# Shaping a minibinder against a SmpA/OmlA lipoprotein

The target is a lipoprotein SmpA/OmlA domain-containing protein from Alphaproteobacteria.

Target sequence: MTAIRHRRPMFAALALAASLALAGCLHEDSKAEIVKKAEQATTKAELRAALGEPKTLNKVGPLEEWVYEASDGVVRFPILGDRVGPVVTGEKTKN

Starting minibinder: SNEVRIIKDPYEGAREEARLILAVARDSKDVDALREIIRNLRKIIMKMKKRRRRFNMRLHRKLKRAYDRFAKDPGSEKLQQDLIRAAEAVKRNA

Structure prediction before any mutation:
């Protein structure tokens, strides 16, 4: 009697995860799209799940500011303890 | 590339907190967020005092008073503008 373990589902799951990461690199969201994607996020973990890692993380003592670049500007999230504070939008640097 | 930037200069920190107060007061009027940000600003100022750094404490007291009034009546445009002016004074003098 031989127990055979199929490993193909693991490879398929791994390939799918890699594909999703690459697809993210092909599109830069607008400020409005970033705000919409994050509208349900109330914690750091939820914000990271919705938007991924910020381009820049600024720390001022216990306060953090997560900065995301958008096609039409920047989106900043103040982090107040573990809670995501009110979003702040701005413009990109002009050339 | 992703970047973590730690603001160690307490004057830059106070200016960043004041900028955030202005944005929140103008846009969202989130009283709870404002309370937390002003509390963090106080922590920065107390650290300045511990390190014998100068900061005009009258500006922080005026900001806190303007916040307390605004928090009781956040629909008031006058109280919102008072809060904004107090936060601008902190930003300018930090």
């Amino acid at each position: 009697m031989t127990a055979i373990r199929h490993r193909r589902p693991m490879f398929a799951a791994l390939a799918l995860a890699a594909s999703l990461a690459l697809a993210g690199c092909l599109h830069e969201d607008s400020k409005a799209e970033i705000v919409k994607k994050a509208e349900q996020a109330t914690t750091k973990a939820e914000l990271r799940a919705a938007l991924g890692e910020p381009k820049t993380l600024n720390k001022v003592g216990p306060l953090e500011e997560w900065v995301y670049e958008a096609s039409d500007g920047v989106v900043r999230f103040p982090i107040l303890g573990d809670r995501v504070g009110p979003v702040v939008t701005g413009e990109k640097t002009k050339n | 590339s992703n970047e973590v930037r730690i603001i160690k200069d307490p004057y830059e920190g106070a200016r960043e907190e004041a900028r955030l107060i202005l944005a929140v007061a103008r846009d969202s009027k989130d009283v709870d967020a404002l309370r937390e940000i002003i509390r963090n600003l106080r922590k920065i100022i107390m650290k300045m005092k511990k390190r014998r750094r100068r900061f005009n404490m009258r500006l922080h007291r005026k900001l806190k008073r303007a916040y307390d009034r605004f928090a009781k009546d956040p629909g008031s445009e006058k109280l919102q503008q008072d809060l904004i002016r107090a936060a601008e004074a902190v930003k300018r003098n930090a």

Every structure and binding outcome described here is computed, and none has been measured.

## The paired strands and the second helix

Trial 1 applies Val4→Met/Asn40→Tyr to the starting design. Val4, in the binder's strand, rests on target Leu57, while Asn40, in its second helix, grazes target Pro62 and Leu63. The variant ranks far worse and has no reliable predicted pose. Both side chains grow, so crowding is possible, but neither can be blamed individually.

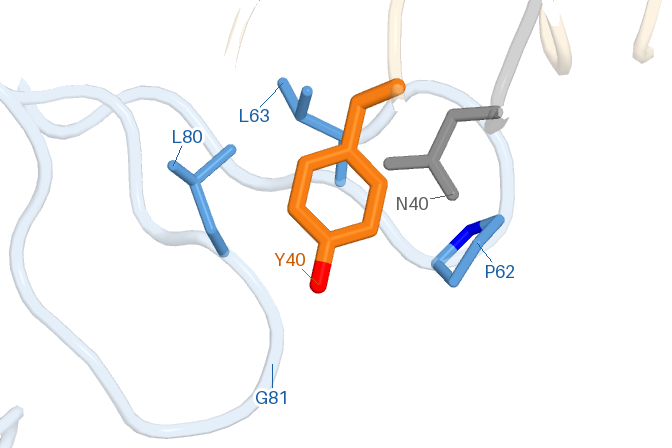
Asn40→Tyr overlaid on the earlier pose near target Pro62, Leu63 and Leu80, with the old side chain gray, the new one orange and the target blue. In every panel, a dashed line is a polar contact in that particular model; the discussion ignores those that don't recur across predictions.

Trial 2 makes Arg5→Val/Ile6→Asp. Arg5 pairs its backbone with target Leu57 and Lys59 and lies against Asn58, while Ile6 only brushes Lys59. This pair also ranks far worse, and the binder cannot be placed with confidence. Aspartate is a poor strand former, which may undermine the pairing.

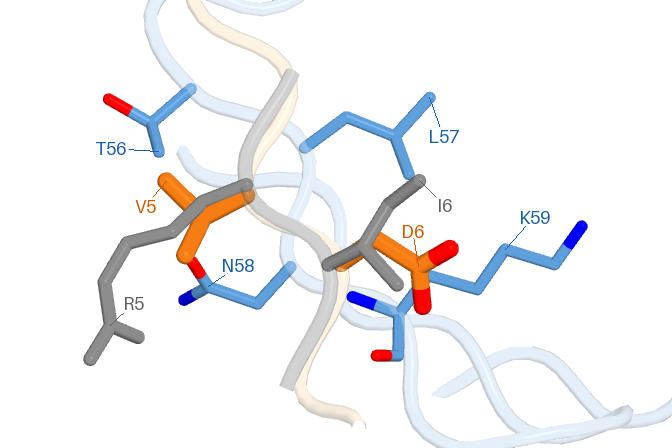
Arg5→Val/Ile6→Asp opposite target Thr56 through Lys59.

Trial 3 tests Asp27→Gly/Ala33→Met. Asp27, in the first helix, has no lasting target contact, and Ala33, in the second, touches target Pro86. The design ranks better and becomes the running best. Met33 reaches target Leu80, Arg83 and Gly85, Gly27 skims Pro86, and binder Asp30 gains a salt bridge to Arg83. Methionine's long, flexible side chain plausibly covers surface that alanine cannot, though the glycine may contribute too.

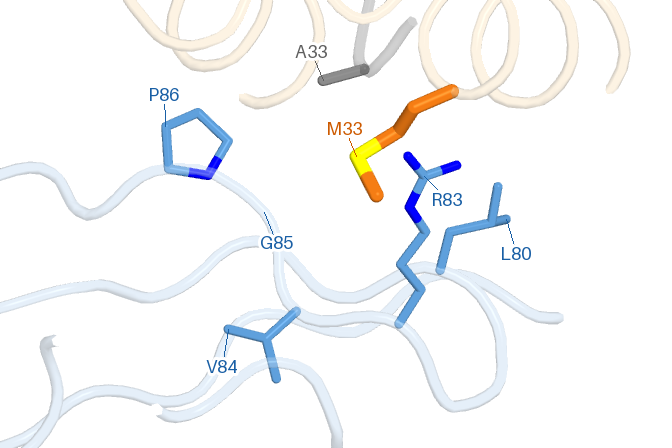
Ala33→Met beside target Leu80, Arg83, Gly85 and Pro86.

In trial 4, Asp30→Ala changes the loop residue bridging to target Arg83. It ranks worse. Ala30 hardly reaches the arginine, suggesting that the charge pair is useful.

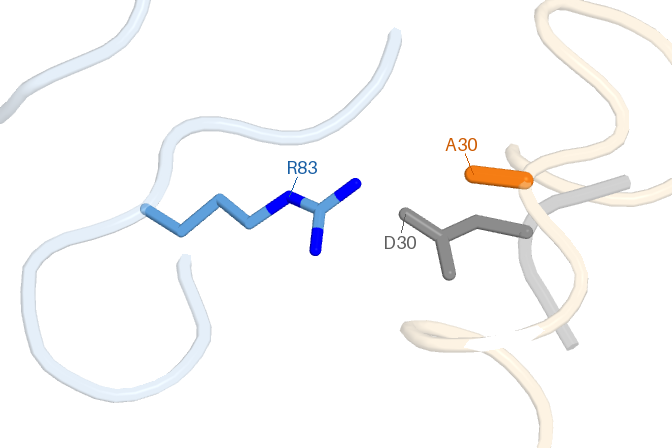
Asp30→Ala next to target Arg83.

Trial 5 combines Arg5→Ser/Met33→Val. Besides its backbone pairing, Arg5 now touches target Thr56 and hydrogen-bonds to Asn58, while Met33 covers target Leu80, Arg83 and Gly85. The result ranks far worse, with no dependable pose to inspect. Valine is short and suits helices less well than methionine, but the serine could also be responsible.

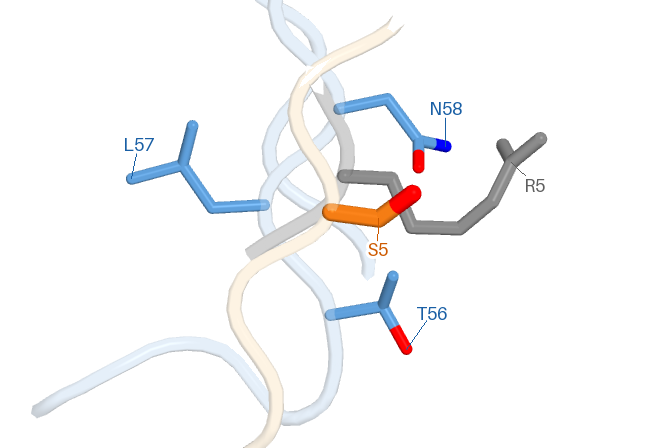
Arg5→Ser near target Thr56, Leu57 and Asn58.

Trial 6 introduces Ile7→Tyr/Asn40→Leu. Ile7, just past the strand, shares a backbone hydrogen bond with target Lys59 and leans on Val60. Asn40 bonds to the backbone of that valine and meets target Pro62 and Leu63. The variant ranks far worse, and its placement is uncertain. Extra bulk at position 7 or the loss of the amide at 40 might explain this.

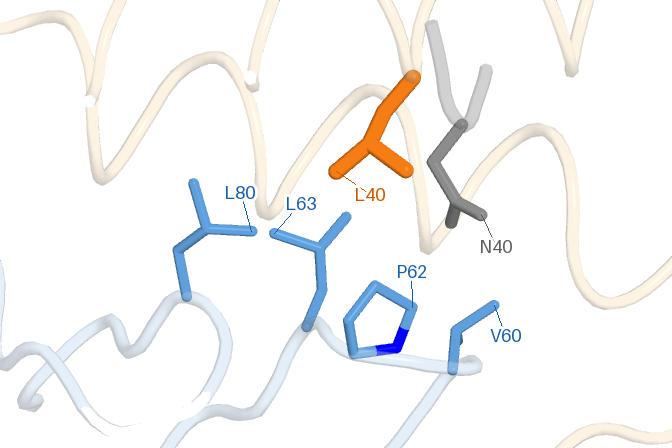
Asn40→Leu among target Val60, Pro62, Leu63 and Leu80.

## Around target Glu65 and the neighboring strand

Trial 7 makes the single mutation Glu16→Leu in the first helix. Glu16 touches target Val60 and sits close to another negative charge, target Glu65. The design ranks far better and takes over as the running best. Leu16 lies against target Asn58, Val60 and Glu65, while binder Ile7 gains packing with Lys59 and binder Ala23 with Pro78. The likely benefit is twofold: charge repulsion disappears, and a nonpolar side chain that favors helices settles onto the target's sheet.

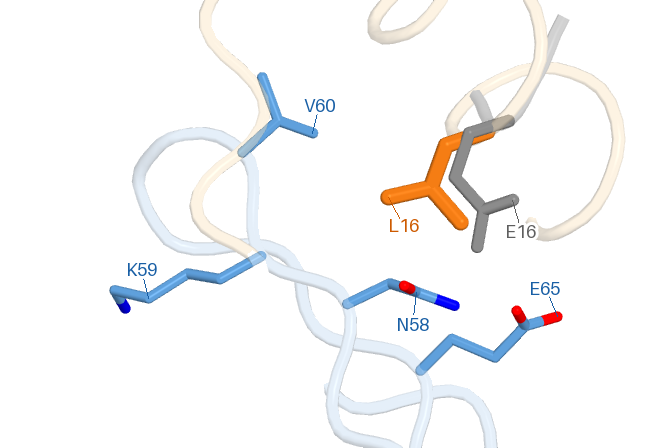
Glu16→Leu facing target Asn58, Val60 and Glu65.

Trial 8 tries Arg5→Lys/Leu20→Asp. Arg5 contacts target Thr56 and Asn58, and Leu20, in the first helix, rests on target Leu63, Glu65 and Pro78. Together the mutations rank far worse. Lys5 retains only the backbone pairing, while Asp20 loses Leu63 and brings a negative charge near Glu65. Renewed repulsion is a reasonable suspect, although it is not tested alone.

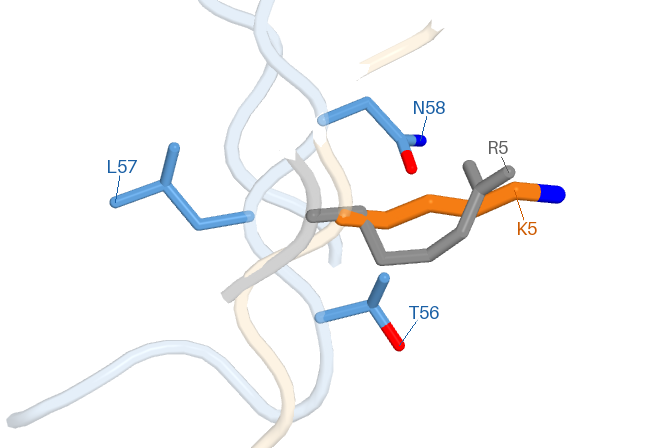
Arg5→Lys alongside target Thr56, Leu57 and Asn58.

Trial 9, Ala23→Asp, replaces a small first-helix residue touching target Pro78. The ranking is essentially unchanged, and the running best keeps alanine. Asp23 forms a salt bridge with target Arg76 and touches Val88, but it also approaches Glu65, so attraction and repulsion may cancel.

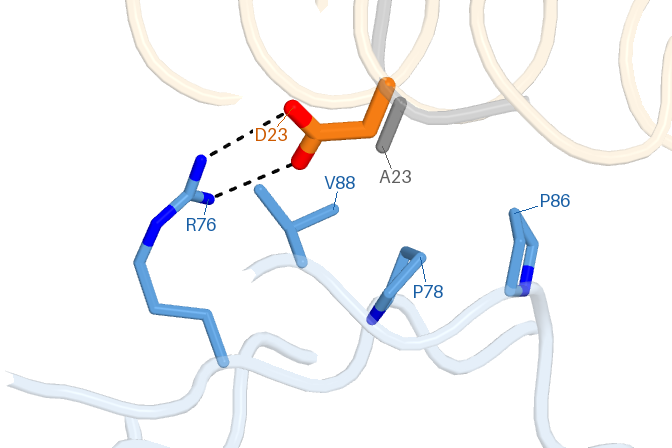
Ala23→Asp near target Arg76, Pro78 and Val88.

Trial 10 pairs Arg5→Asp/Asn40→Tyr, at residues contacting target Thr56 and Asn58, and Pro62 and Leu63, respectively. It ranks far worse. Asp5 holds only its backbone bonds, Tyr40 touches only Pro62, and binder Asn2 loses its hydrogen bond to the backbone of target Pro54. Aspartate may again be unsettling the strand.

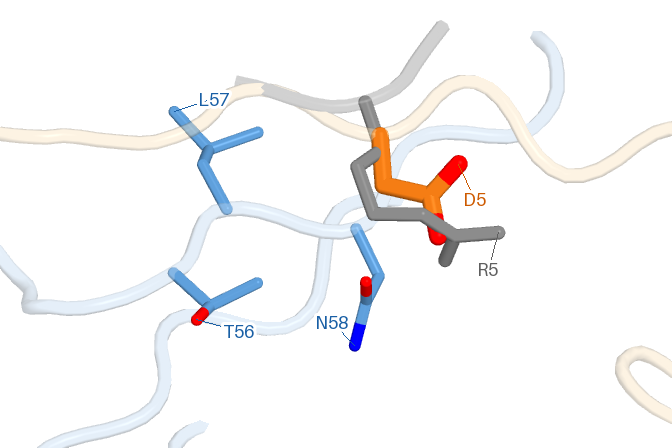
Arg5→Asp across from target Thr56, Leu57 and Asn58.

Trial 11 makes Arg19→Asn/Asn40→Tyr. Arg19, in the first helix, forms a salt bridge with target Glu65 but lies near the positive Arg76, and Asn40 meets target Pro62 and Leu63. The variant ranks about level with the running best and is not kept. Asn19 has no steady contact, so an attraction and a repulsion vanish together, and Tyr40 retains Pro62. Tyrosine can evidently fit here, which shifts suspicion toward its partner mutations in trials 1 and 10 without proving their role.

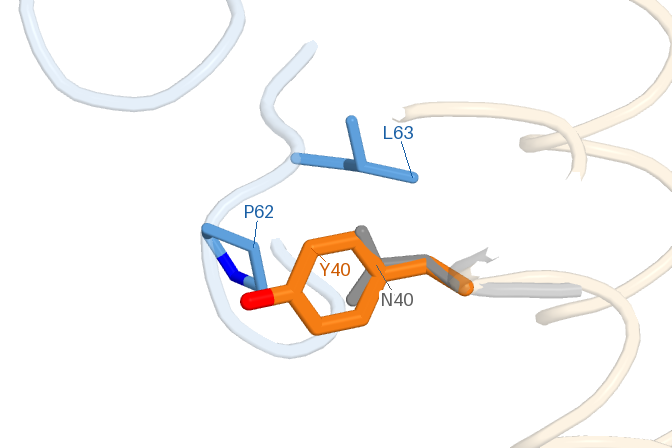
Asn40→Tyr beside target Pro62 and Leu63.

## The surface around target Val60, Leu63 and Pro78

Trial 12 tests Glu17→Phe, where the first-helix glutamate lies against target Val60 and Leu63. Phenylalanine ranks worse. It touches the same two residues, while binder Leu16 loses contact with Val60. The ring may displace a useful neighbor without gaining a new partner.

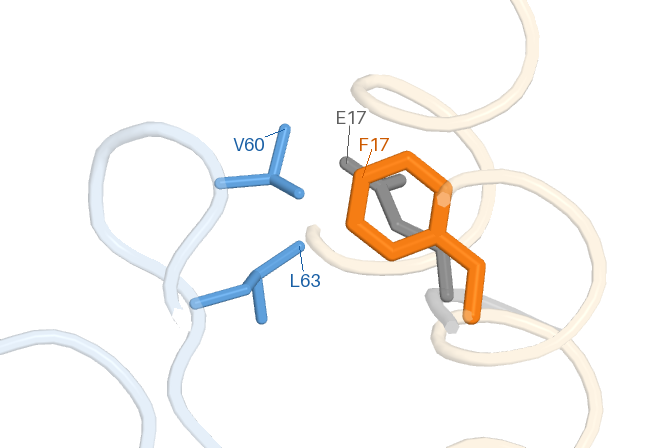
Glu17→Phe over target Val60 and Leu63.

Trial 13 introduces Leu16→Trp/Leu20→Tyr. Between them, these leucines cover target Asn58, Val60, Leu63, Glu65 and Pro78. The aromatic pair ranks far worse. Both new residues hydrogen-bond to Glu65 and Trp16 makes broad contact, though binder Ala23 loses Pro78. The contacts do not readily explain so large a drop, but the rings may be too bulky together.

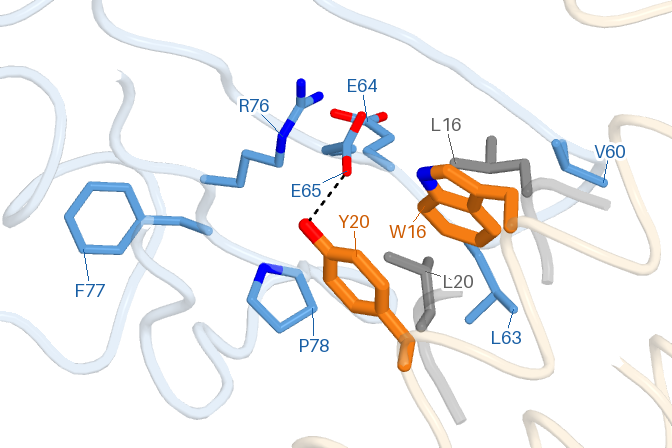
Leu16→Trp/Leu20→Tyr against target Val60, Leu63, Glu65 and Pro78.

Trial 14 alters two loop positions with Ile7→Leu/Ser28→Ala. Ile7 touches target Lys59 and bonds to its backbone, and Ser28 rests on target Pro86. This design ranks worse. Those contacts survive and Leu7 adds target Asn58, but binder Leu16 loses Val60 and binder Ala23 loses Pro78. Small loop changes may be shifting how the first helix sits.

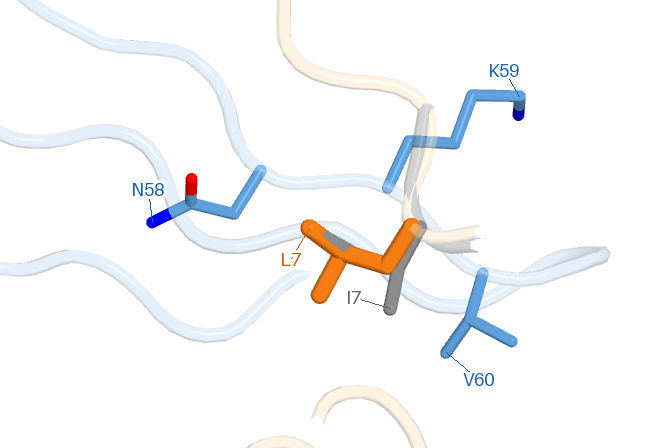
Ile7→Leu by target Asn58, Lys59 and Val60.

In trial 15 the mutations are Gly13→Val/Met33→Gln. Gly13, in the first helix, scarcely meets target Val60, whereas Met33 spans target Leu80, Arg83 and Gly85. The combination ranks far worse. Val13 now rests on Val60, binder Leu16 loses that contact, and Gln33 keeps only Leu80. Crowding under the helix, reduced coverage at position 33, or both could account for it.

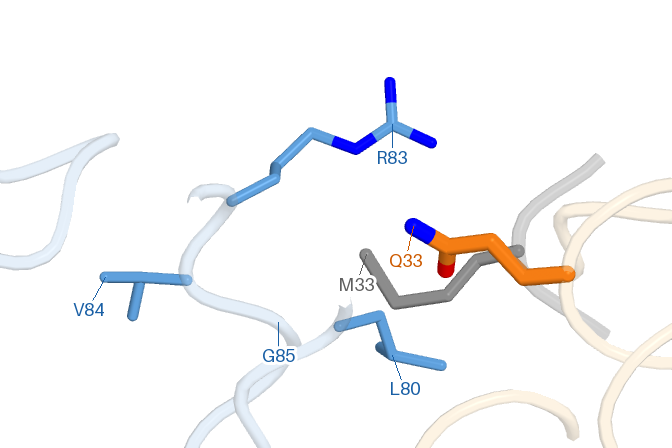
Met33→Gln near target Leu80, Arg83 and Gly85.

Trial 16, Leu20→Ile, reshapes the side chain lying on target Leu63, Glu65 and Pro78. It ranks about the same, so leucine stays. Ile20 keeps Leu63 and Pro78, suggesting that either shape serves this nonpolar patch.

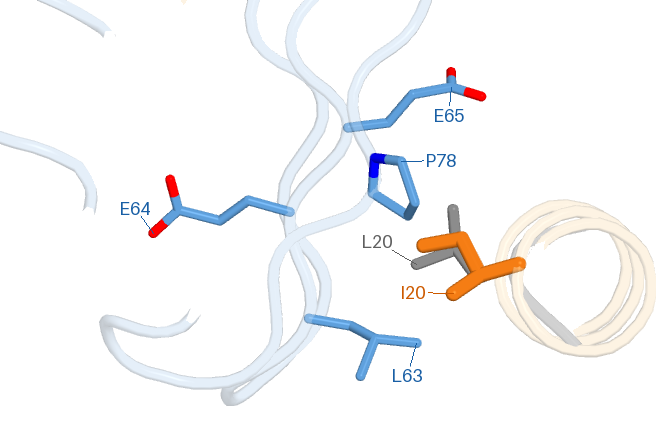
Leu20→Ile amid target Leu63, Glu65 and Pro78.

Trial 17 combines Glu17→Ala/Leu20→His. Glu17 touches target Val60 and Leu63, and Leu20 touches target Leu63, Glu65 and Pro78. The pair ranks better and is carried forward as the running best. His20 keeps Pro78 and hydrogen-bonds to the backbones of target Glu64 and Ile79. Ala17 just grazes Leu63, and binder Leu16 trades Val60 for Leu63. Histidine probably satisfies backbone groups that leucine cannot, while alanine may make room, but their shares of the gain cannot be separated.

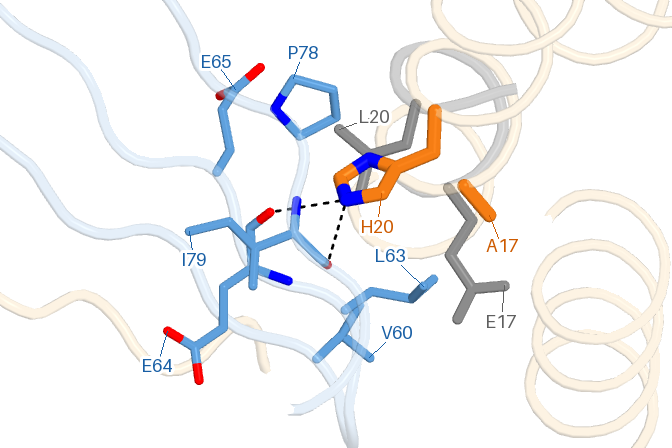
Glu17→Ala/Leu20→His with target Val60, Leu63, Glu64, Pro78 and Ile79.

## Side chains along the binder's strand

Trial 18 makes Arg5→Tyr alone. The arginine touches target Thr56, hydrogen-bonds to Asn58 and pairs with the backbones of Leu57 and Lys59. The ranking hardly moves, and arginine is retained. Tyr5 keeps only the backbone bonds, so arginine's other contacts appear replaceable. Tyrosine's liking for strands may help, and the earlier losses involving this position all included a second mutation.

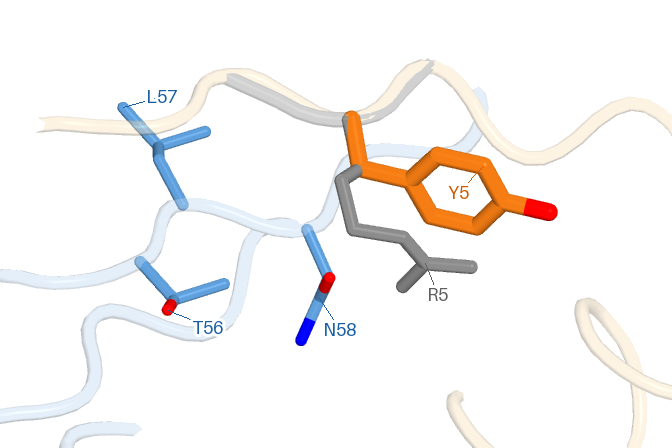
Arg5→Tyr next to target Thr56, Leu57 and Asn58.

Trial 19 applies Glu3→Lys/Arg65→Lys. Glu3 pairs its backbone with target Lys55 and Leu57, while the binder's own Arg65, in the third helix, makes no sustained target contact. The variant ranks about the same and is not adopted. Lys3 preserves the pairing, and binder Lys65 likewise has no steady partner. The charge reversal is probably tolerated because position 3 interacts through its main chain.

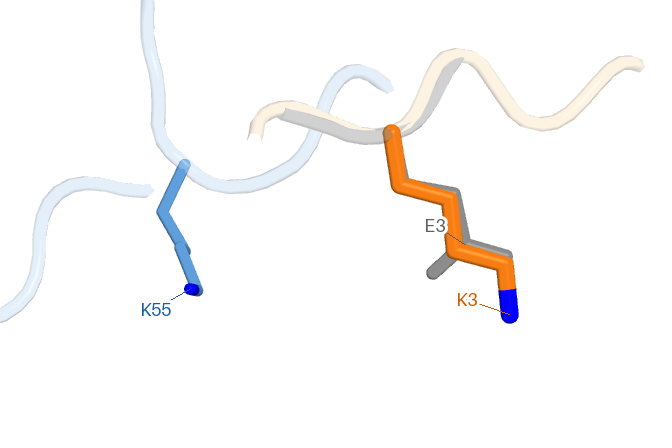
Glu3→Lys beside target Lys55.

## The interface as a whole

The best design overall comes from trial 17 and carries Glu16→Leu/Glu17→Ala/Leu20→His/Asp27→Gly/Ala33→Met. It ranks far better than the start, and its interface is predicted with confidence.

Best design: SNEVRIIKDPYEGARLAARHILAVARGSKDVDMLREIIRNLRKIIMKMKKRRRRFNMRLHRKLKRAYDRFAKDPGSEKLQQDLIRAAEAVKRNA

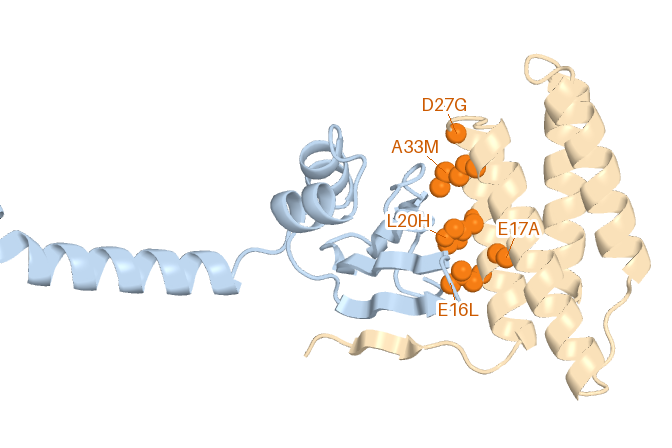
The whole complex, with the target pale blue, the binder pale orange and side chains that differ from the start as orange spheres.

The predictions favor a binder whose residues 3, 5 and 7 pair through their backbone with target Lys55, Leu57 and Lys59. Some side-chain variation is tolerated, including lysine at 3 and tyrosine at 5, but both double mutants that put aspartate in the strand rank far worse.

On the first helix, the clearest predicted gain comes from leucine in place of an acid at 16, near target Glu65. Position 20 accepts leucine or isoleucine against target Pro78, and does better as a hydrogen-bonding histidine accompanied by alanine at 17. Farther along, the favored arrangement has Asp30 pairing with target Arg83 and a long, nonpolar Met33, introduced together with Gly27, covering target Leu80, Arg83 and Gly85. Binder Asn40 remains against target Pro62 and Leu63.

The predictions argue against an uncompensated negative charge near target Glu65, phenylalanine at 17, and large aromatics at 16 and 20 together. They also disfavor losing the Asp30 salt bridge and, on the evidence of double mutants only, putting valine or glutamine at 33.